Student: The target is the transcriptional antiterminator Rof from Campylobacterales.

Target sequence: MDKKYTPVPCAFYDEFEVAAVKGQICEIVYLENDVEKIIKSKIINLQTKDKEEFVILENNQKIRLDFIQLFNGESPKNKKYC

Starting nanobody sequence: EVQLVESGGGLVQPGGSLTLSCAASGSSISNYFLAWYRQAPGKKRELVAGISPLGYTGYMDSVKGRFTISRDNAKNSVYLQMNSLRAEDTAVYYCTAELFSLRGTRTREYWGQGTLVTVSS

Backbone model:
């Protein structure tokens, strides 16, 4: 099975939530099958399934938050945990 | 608790149009992410279209430009306008409601019983 989900810092999660509520077009750099990919999209939903957290994009793509390397140029490594 | 009832499915020729409706009861859908899923025989269920509480929409690539999801919070309803229908759109269509994104274990999702759409000559 896939890599165990590690919850992202709450400050990082809050950025996704704000962007989704405001309908902001976001630049997301993420890993898919160990290949780095970039997409620009609004976030239409944030889902939690089996304690894993995902963004849902305008093309219905679903990205698990711990695969996101950069969100609008910001790394999760510099974000505070709650 | 939300109960969802779909309607508007039926038999239609290729190139035709249908409007699916989904009436919600039990609670207001105002804070819910609403969606239409479909499942064809022998295939996995797939997200066709979704709409956030604030009206931001998403579509699977194969239906973009042909299908339009909309919501009417005052009527507690969600709709799927399907134009330029193709044989591959044949499926049972399900209306869903999921509480929009609060961090935590909130995965309460509600499903209708489905409405059949058949696209055939």
């Amino acid at each position: 099975m896939d890599k165990k989900y590690t919850p992202v810092p709450c400050a990082f999660y809050d950025e996704f939530e704000v962007a989704a509520v405001k309908g902001q077009i976001c630049e997301i750099v993420y890993l898919e099958n160990d290949v780095e990919k970039i997409i620009k999209s609004k976030i239409i939903n944030l889902q939690t399934k089996d304690k894993e957290e995902f963004v849902i994009l305008e093309n219905n793509q679903k990205i698990r938050l711990d695969f996101i390397q950069l969100f609008n140029g910001e790394s999760p490594k510099n974000k505070k945990y709650c | 608790e939300v109960q969802l009832v779909e309607s508007g499915g039926g038999l239609v020729q290729p190139g035709g149009s249908l409007t699916l409706s989904c009436a919600a009861s039990g609670s207001s859908i105002s804070n819910y992410f609403l969606a239409w899923y479909r499942q064809a025989p022998g295939k996995k269920r797939e997200l066709v279209a979704g709409i956030s509480p604030l009206g931001y929409t998403g579509y699977m690539d194969s239906v973009k430009g042909r299908f339009t999801i909309s919501r009417d919070n005052a009527k507690n309803s969600v709709y799927l306008q399907m134009n330029s229908l193709r044989a591959e759109d044949t499926a049972v269509y399900y209306c869903t409601a999921e509480l929009f994104s609060l961090r935590g274990t909130r995965t309460r999702e509600y499903w209708g019983q489905g409405t059949l759409v058949t696209v055939s000559s």

Tutor: All structures and binding outcomes here are computed predictions, not measurements.

Student: Could the binder mutation F33L strengthen binding?

Tutor: No, it is predicted to weaken binding greatly. Phe33 in CDR1 rests against the target's Ile44 and Asn45, and with leucine no reliable complex emerges. A smaller, branched side chain may be unable to replace the flat ring.

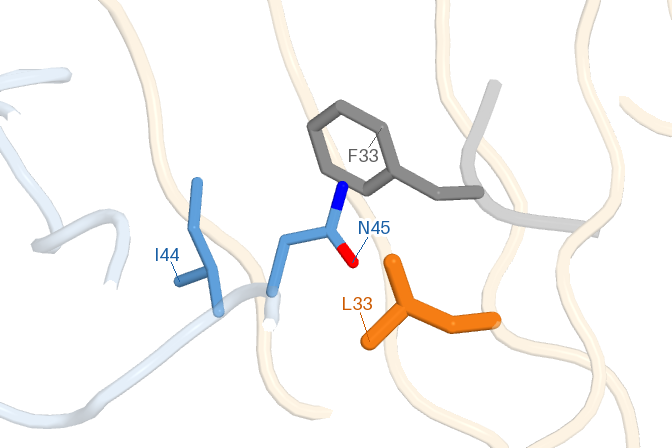
F33L beside Rof's Ile44 and Asn45, with the old side chain gray, the new one orange and target residues blue. Here and below, any dashes link polar atoms that lie close in one sampled model; the description keeps to bonds found in a majority of the models.

Student: Does Y56H give better affinity than the working design has?

Tutor: No, predicted affinity is about equal, so tyrosine stays. Either ring at this CDR2 position lies against the target's Gly23, which suggests that histidine does much the same job.

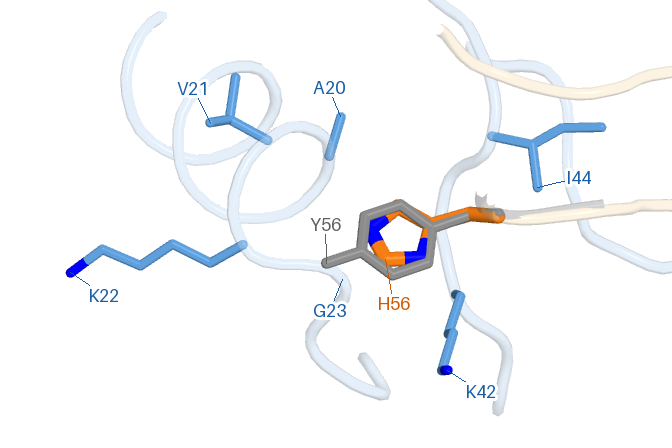
Y56H with Rof's Ala20 to Gly23, Lys42 and Ile44.

Student: Does the variant with Y59E and T107H bind less well?

Tutor: Yes, far less well in the model. The binder's Tyr59 forms a backbone hydrogen bond with Rof's Glu58, and its Thr107 grazes Rof's Thr48. The variant cannot be placed with confidence. Glutamate might be repelled by Glu58, but this step doesn't separate the mutations.

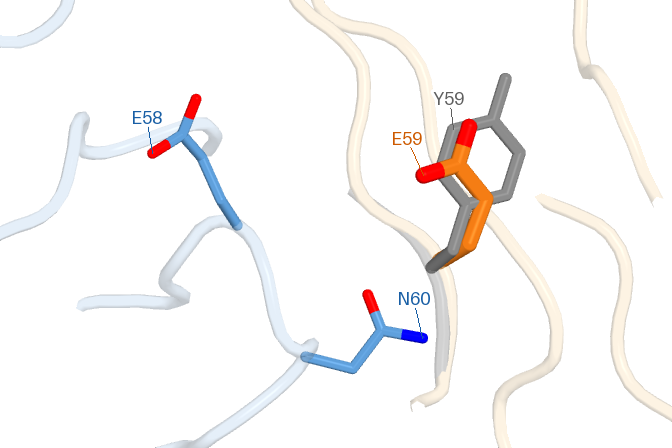
Y59E overlaid on the earlier pose, near Rof's Glu58 and Asn60.

Student: So if I introduce G58H and T107Q, does binding go down?

Tutor: Yes, predicted binding drops sharply, leaving no convincing complex. The binder's Gly58 only brushes Rof's Ile44, Glu58 and Asn60, yet there may be little room for a ring. Replacing threonine beside Rof's Thr48 could also contribute.

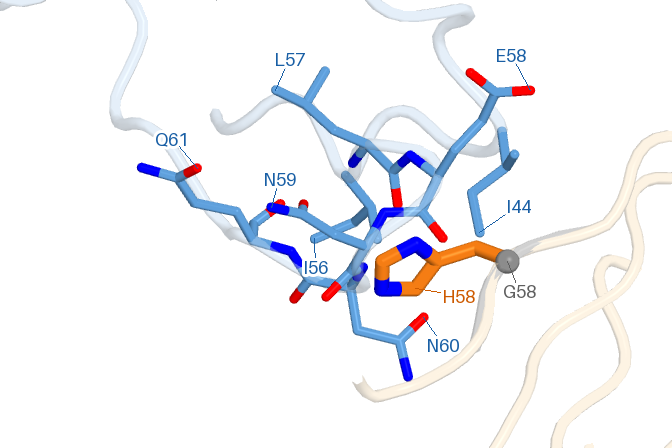
G58H overlaid on the earlier pose, near Rof's Ile44, Glu58 and Asn60.

Student: Is binding preserved with Y56L and R106D?

Tutor: Preserved and greatly improved, by prediction, so this becomes the working design. Leu56 leans on Rof's Lys42, whereas tyrosine met Gly23. In CDR3, Arg106 had no lasting contact, but Asp106 nestles against Rof's Thr48 and Lys49 and hydrogen-bonds to the backbone of Asp50 and Lys51, despite Asp50's like charge. The binder's Tyr59 also gains a backbone hydrogen bond to Rof's Asn60. A short carboxylate suits a loop's backbone amides, though neither mutation can take sole credit.

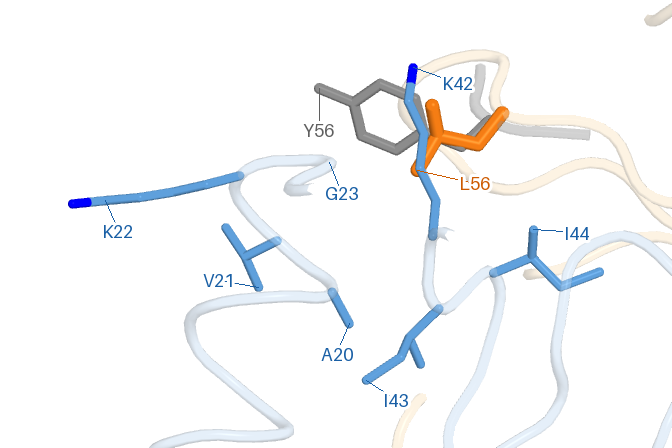
Y56L with Rof's Ala20 to Gly23 and Lys42 to Ile44.

Student: Could G58A with D106E boost binding?

Tutor: No, the pair is predicted to reduce binding severely. Ala58 presses on Rof's Ile44 and Glu58, which glycine only skimmed, and the binder's Tyr59 loses its bond to Rof's Asn60. Glu106 keeps aspartate's contacts and also lies against the target's negative Asp50. Either crowding or repulsion could be responsible.

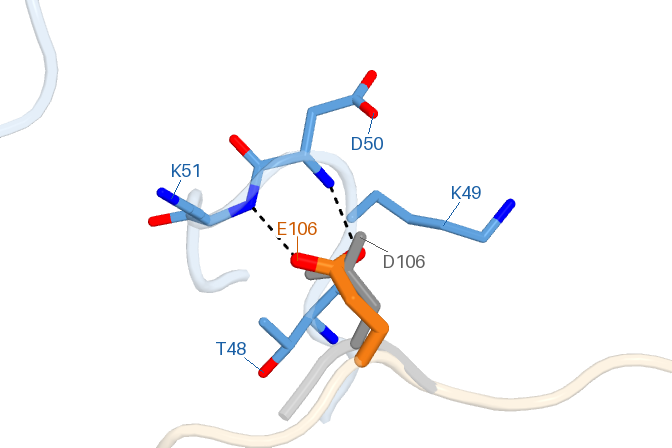
D106E with Rof's Thr48 to Lys51.

Student: Does G58F alone improve affinity?

Tutor: No, predicted affinity is far poorer, with no dependable binding arrangement. This step isolates the binder's position 58, and suggests that a bulky ring cannot fit where glycine approaches Rof's Ile44, Glu58 and Asn60.

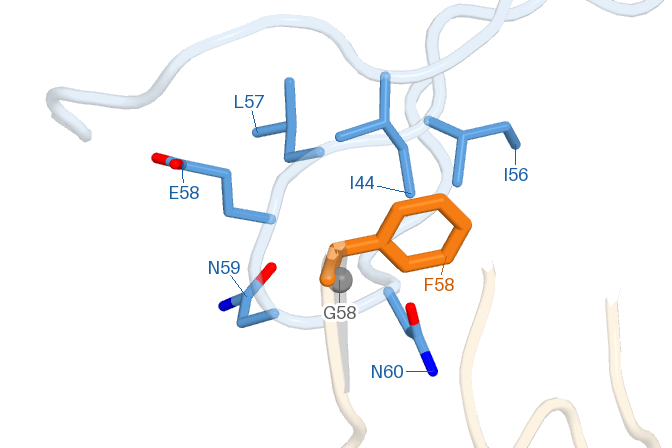
G58F overlaid on the earlier pose, near Rof's Ile44 and Ile56 to Asn60.

Student: Does combining F33L and E98S make it bind less well?

Tutor: Yes, it is expected to bind far less well, and no credible complex forms. The binder's Glu98 had hydrogen-bonded to Rof's Asn45 and Gln47, which serine may be too short to reach. But F33L was already damaging alone, so serine's share is unknown.

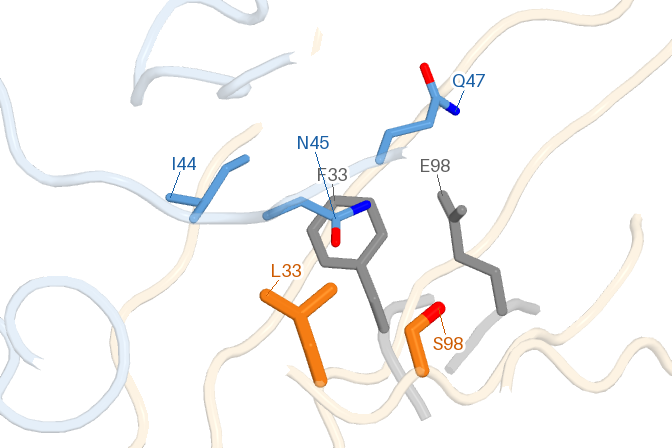
F33L and E98S with Rof's Ile44, Asn45 and Gln47.

Student: If I introduce L54Q, does binding go down?

Tutor: No, predicted binding goes up, and Gln54 joins the working design. Both side chains touch the target's Val21, so the contacts don't explain the gain. Perhaps a polar tip is more comfortable in the surrounding water.

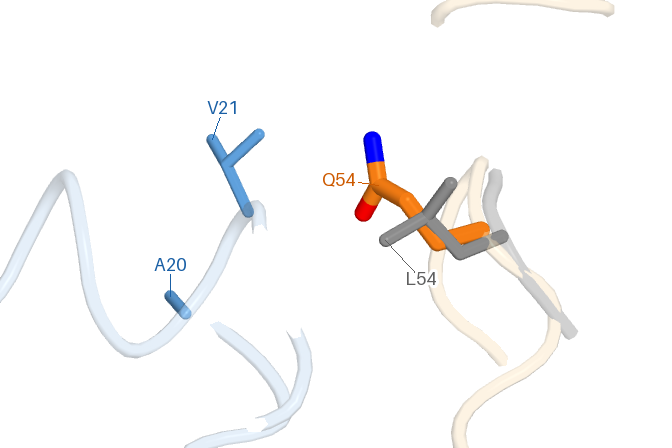
L54Q with Rof's Ala20 and Val21.

Student: Is binding preserved with R103E and G104I?

Tutor: No, it's greatly reduced in the model. The binder's Arg103 had a salt bridge to Rof's Glu53, a hydrogen bond to Val8's backbone and contact with Tyr13. Glutamate keeps none of these. Ile104 merely grazes Rof's Thr48, where glycine had no stable contact, and the binder's Asp106 stops resting on Rof's Thr48 and Lys49. Charge reversal is a plausible cause, though it isn't isolated.

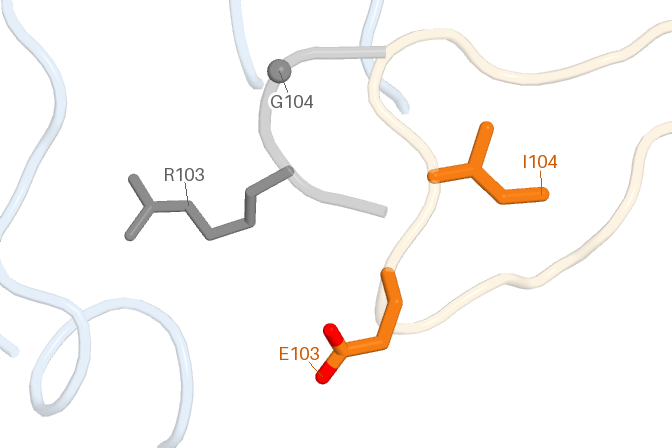
R103E and G104I, with the old binder overlaid on the new pose and no target residue close enough to draw.

Student: Could F33Q boost binding?

Tutor: No, it is expected to reduce binding. Gln33 still meets Rof's Asn45 but loses Ile44, a hydrophobic partner probably better served by phenylalanine. Elsewhere, the binder's Gln54 leaves Rof's Val21, while its Arg103 settles against Rof's Glu53.

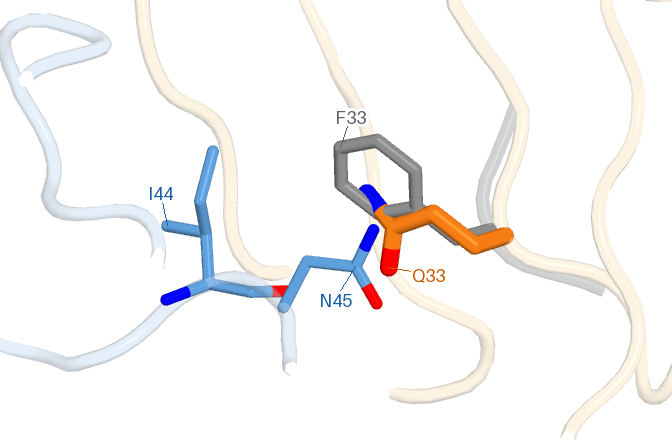
F33Q with Rof's Ile44 and Asn45.

Student: Do E98D and T107I give better affinity?

Tutor: No, computed affinity is poorer. The shorter Asp98 keeps the hydrogen bond to Rof's Asn45 but loses Gln47. Ile107 covers Rof's Gln47 to Lys49 and retains the backbone pairing with Thr48, but lacks the hydroxyl that also bonded there. Packing shifts elsewhere too. The lost hydrogen bonds may outweigh the added contact, with either mutation at fault.

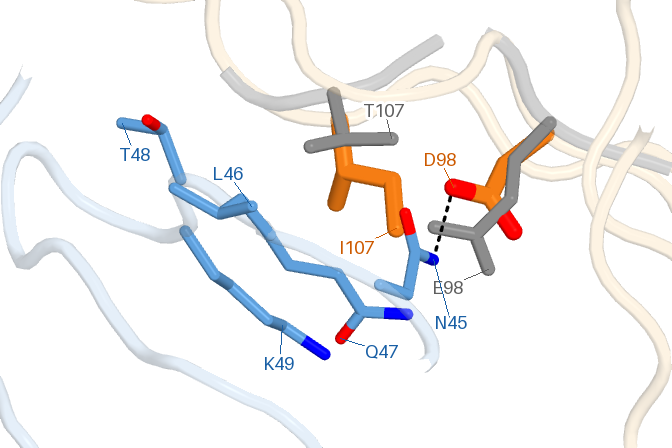
E98D and T107I with Rof's Asn45 to Lys49.

Student: Does the G104L variant bind less well than the working design?

Tutor: No, about as well by prediction, and glycine stays. Unlike glycine, Leu104 reaches Rof's Tyr5, Pro7 and Glu53, and its backbone hydrogen-bonds to Glu53. The binder's Asp106 loses contact with Rof's Thr48, however, so gains and losses may cancel.

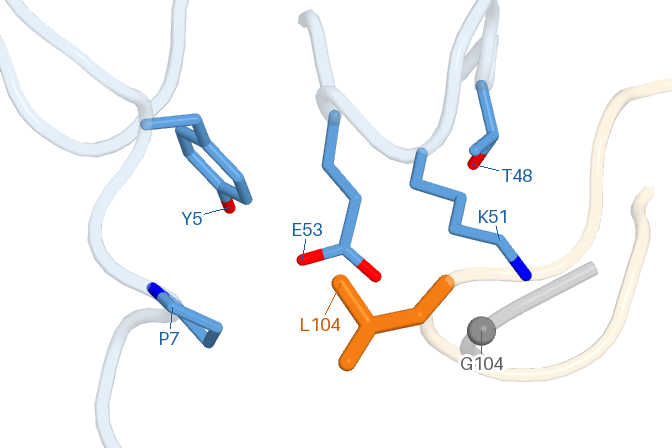
G104L with Rof's Tyr5, Pro7 and Glu53.

Student: So if I introduce G58R, does binding go down?

Tutor: Yes, modelled binding falls steeply, and the binder's placement becomes uncertain. Arginine might seem a good partner for Rof's Glu58, but the space that glycine occupies is probably too tight for it.

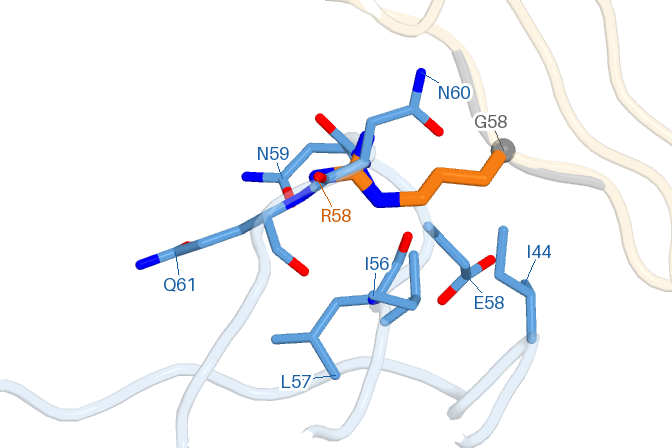
G58R overlaid on the earlier pose, near Rof's Ile44, Glu58 and Asn60.

Student: Is binding preserved with L56W and Y59R?

Tutor: Preserved and improved in the prediction, so both are carried forward. Leu56 was by now touching Rof's Gly23. Trp56 spreads over Lys22 and Gly23 and hydrogen-bonds to the target backbone at Ala20 and Val21. Arg59 keeps tyrosine's backbone pairing with Rof's Glu58, adding a side-chain bond to that backbone and a backbone bond to Asn60. Both new side chains can donate to carbonyls, which may explain their joint benefit.

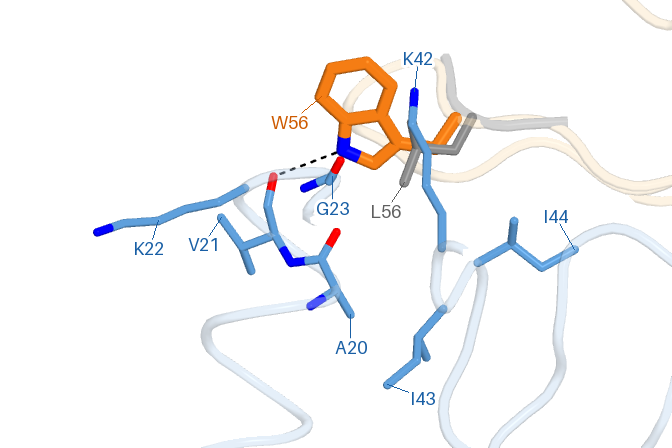
L56W with Rof's Ala20 to Gly23.

Student: Could R103I boost binding?

Tutor: No, it is predicted to cut binding sharply. Ile103 touches Rof's Cys10 and Tyr13 but cannot make arginine's salt bridge to Glu53 or hydrogen bond to Val8. The binder's Arg59 also loses its side-chain bond to Rof's Glu58. Hydrophobic contact alone seems insufficient here.

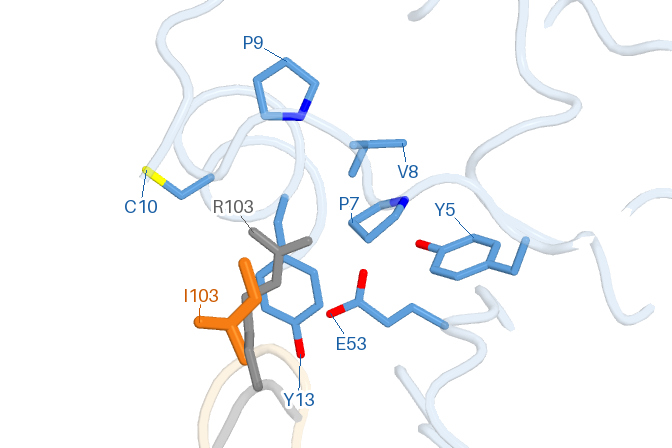
R103I with Rof's Val8, Cys10, Tyr13 and Glu53.

Student: Does R103K give better affinity than the working design has?

Tutor: No, predicted affinity is poorer, though the loss is smaller than with isoleucine. Lysine keeps the charge and the contact with Rof's Tyr13, yet loses the links to Val8 and Glu53. Bridging those probably takes arginine's broad guanidinium group.

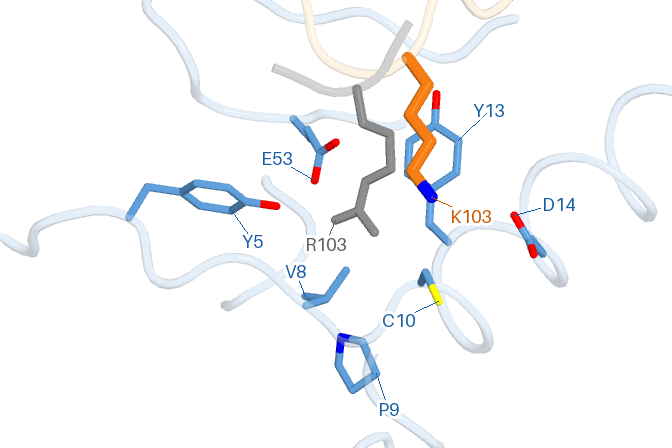
R103K with Rof's Val8, Tyr13 and Glu53.

Student: With F33L in the present working design, does it bind less well?

Tutor: Yes, far less well by prediction, again without a trustworthy complex. The gains elsewhere apparently cannot replace the binder's aromatic ring against Rof's Ile44 and Asn45.

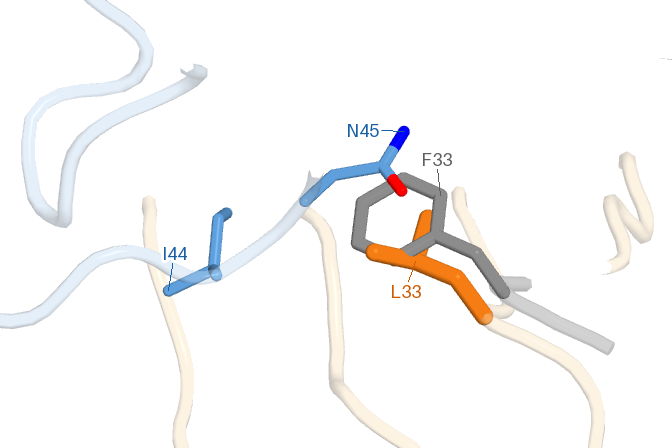
F33L with Rof's Ile44 and Asn45.

Student: And if I introduce F33L with R59Y, does binding go down?

Tutor: Yes, expected binding drops heavily, with no well-defined complex. Tyrosine removes the arginine side chain that bonded to Rof's Glu58, but losing the binder's Phe33 could account for the drop by itself.

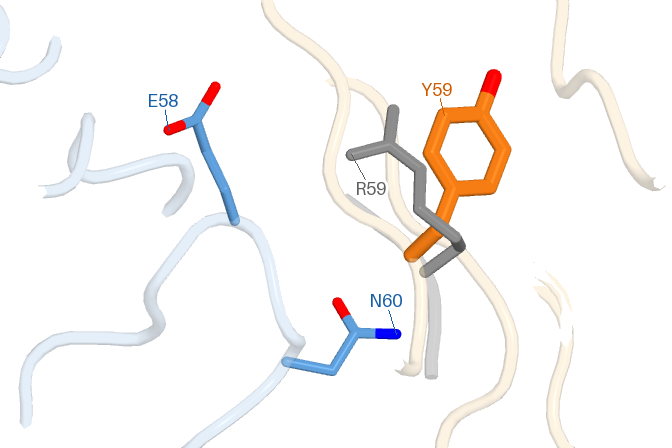
R59Y with Rof's Glu58 and Asn60.

Student: Which design comes out best overall?

Tutor: The one carrying L54Q, Y56W, Y59R and R106D. It is predicted to bind far better than the start, with a confidently modelled interface.

Its sequence: EVQLVESGGGLVQPGGSLTLSCAASGSSISNYFLAWYRQAPGKKRELVAGISPQGWTGRMDSVKGRFTISRDNAKNSVYLQMNSLRAEDTAVYYCTAELFSLRGTDTREYWGQGTLVTVSS

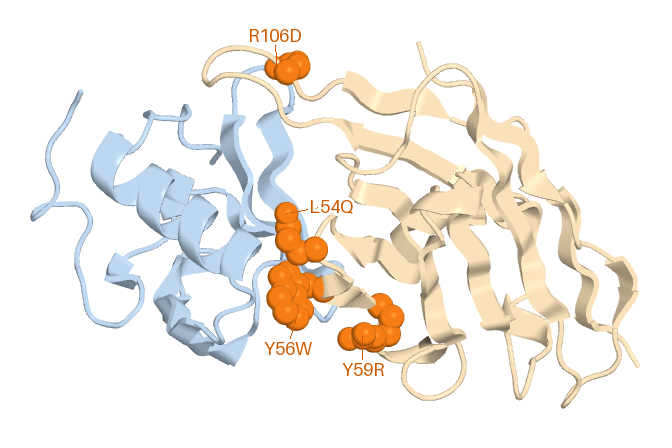
The final complex, with Rof pale blue, the binder pale orange and side chains that differ from the start as orange spheres.

Student: So what does Rof want from a binder?

Tutor: The predictions favor keeping three binder residues: aromatic Phe33 against Rof's Ile44 and Asn45, tiny Gly58 where the chains run close, and Arg103 linking Rof's Val8, Tyr13 and Glu53.

They also favor polar Gln54, and hydrogen bonds to the target's backbone from the binder's Trp56, Arg59, Asp106 and Thr107, with Glu98 long enough to reach both Asn45 and Gln47 on Rof. The evidence for those last five comes from paired mutations, so it is less certain.

They argue against leucine or glutamine at binder position 33, added bulk at 58, and replacing Arg103, even with lysine. Extra contact alone, as with Leu104, need not improve predicted binding.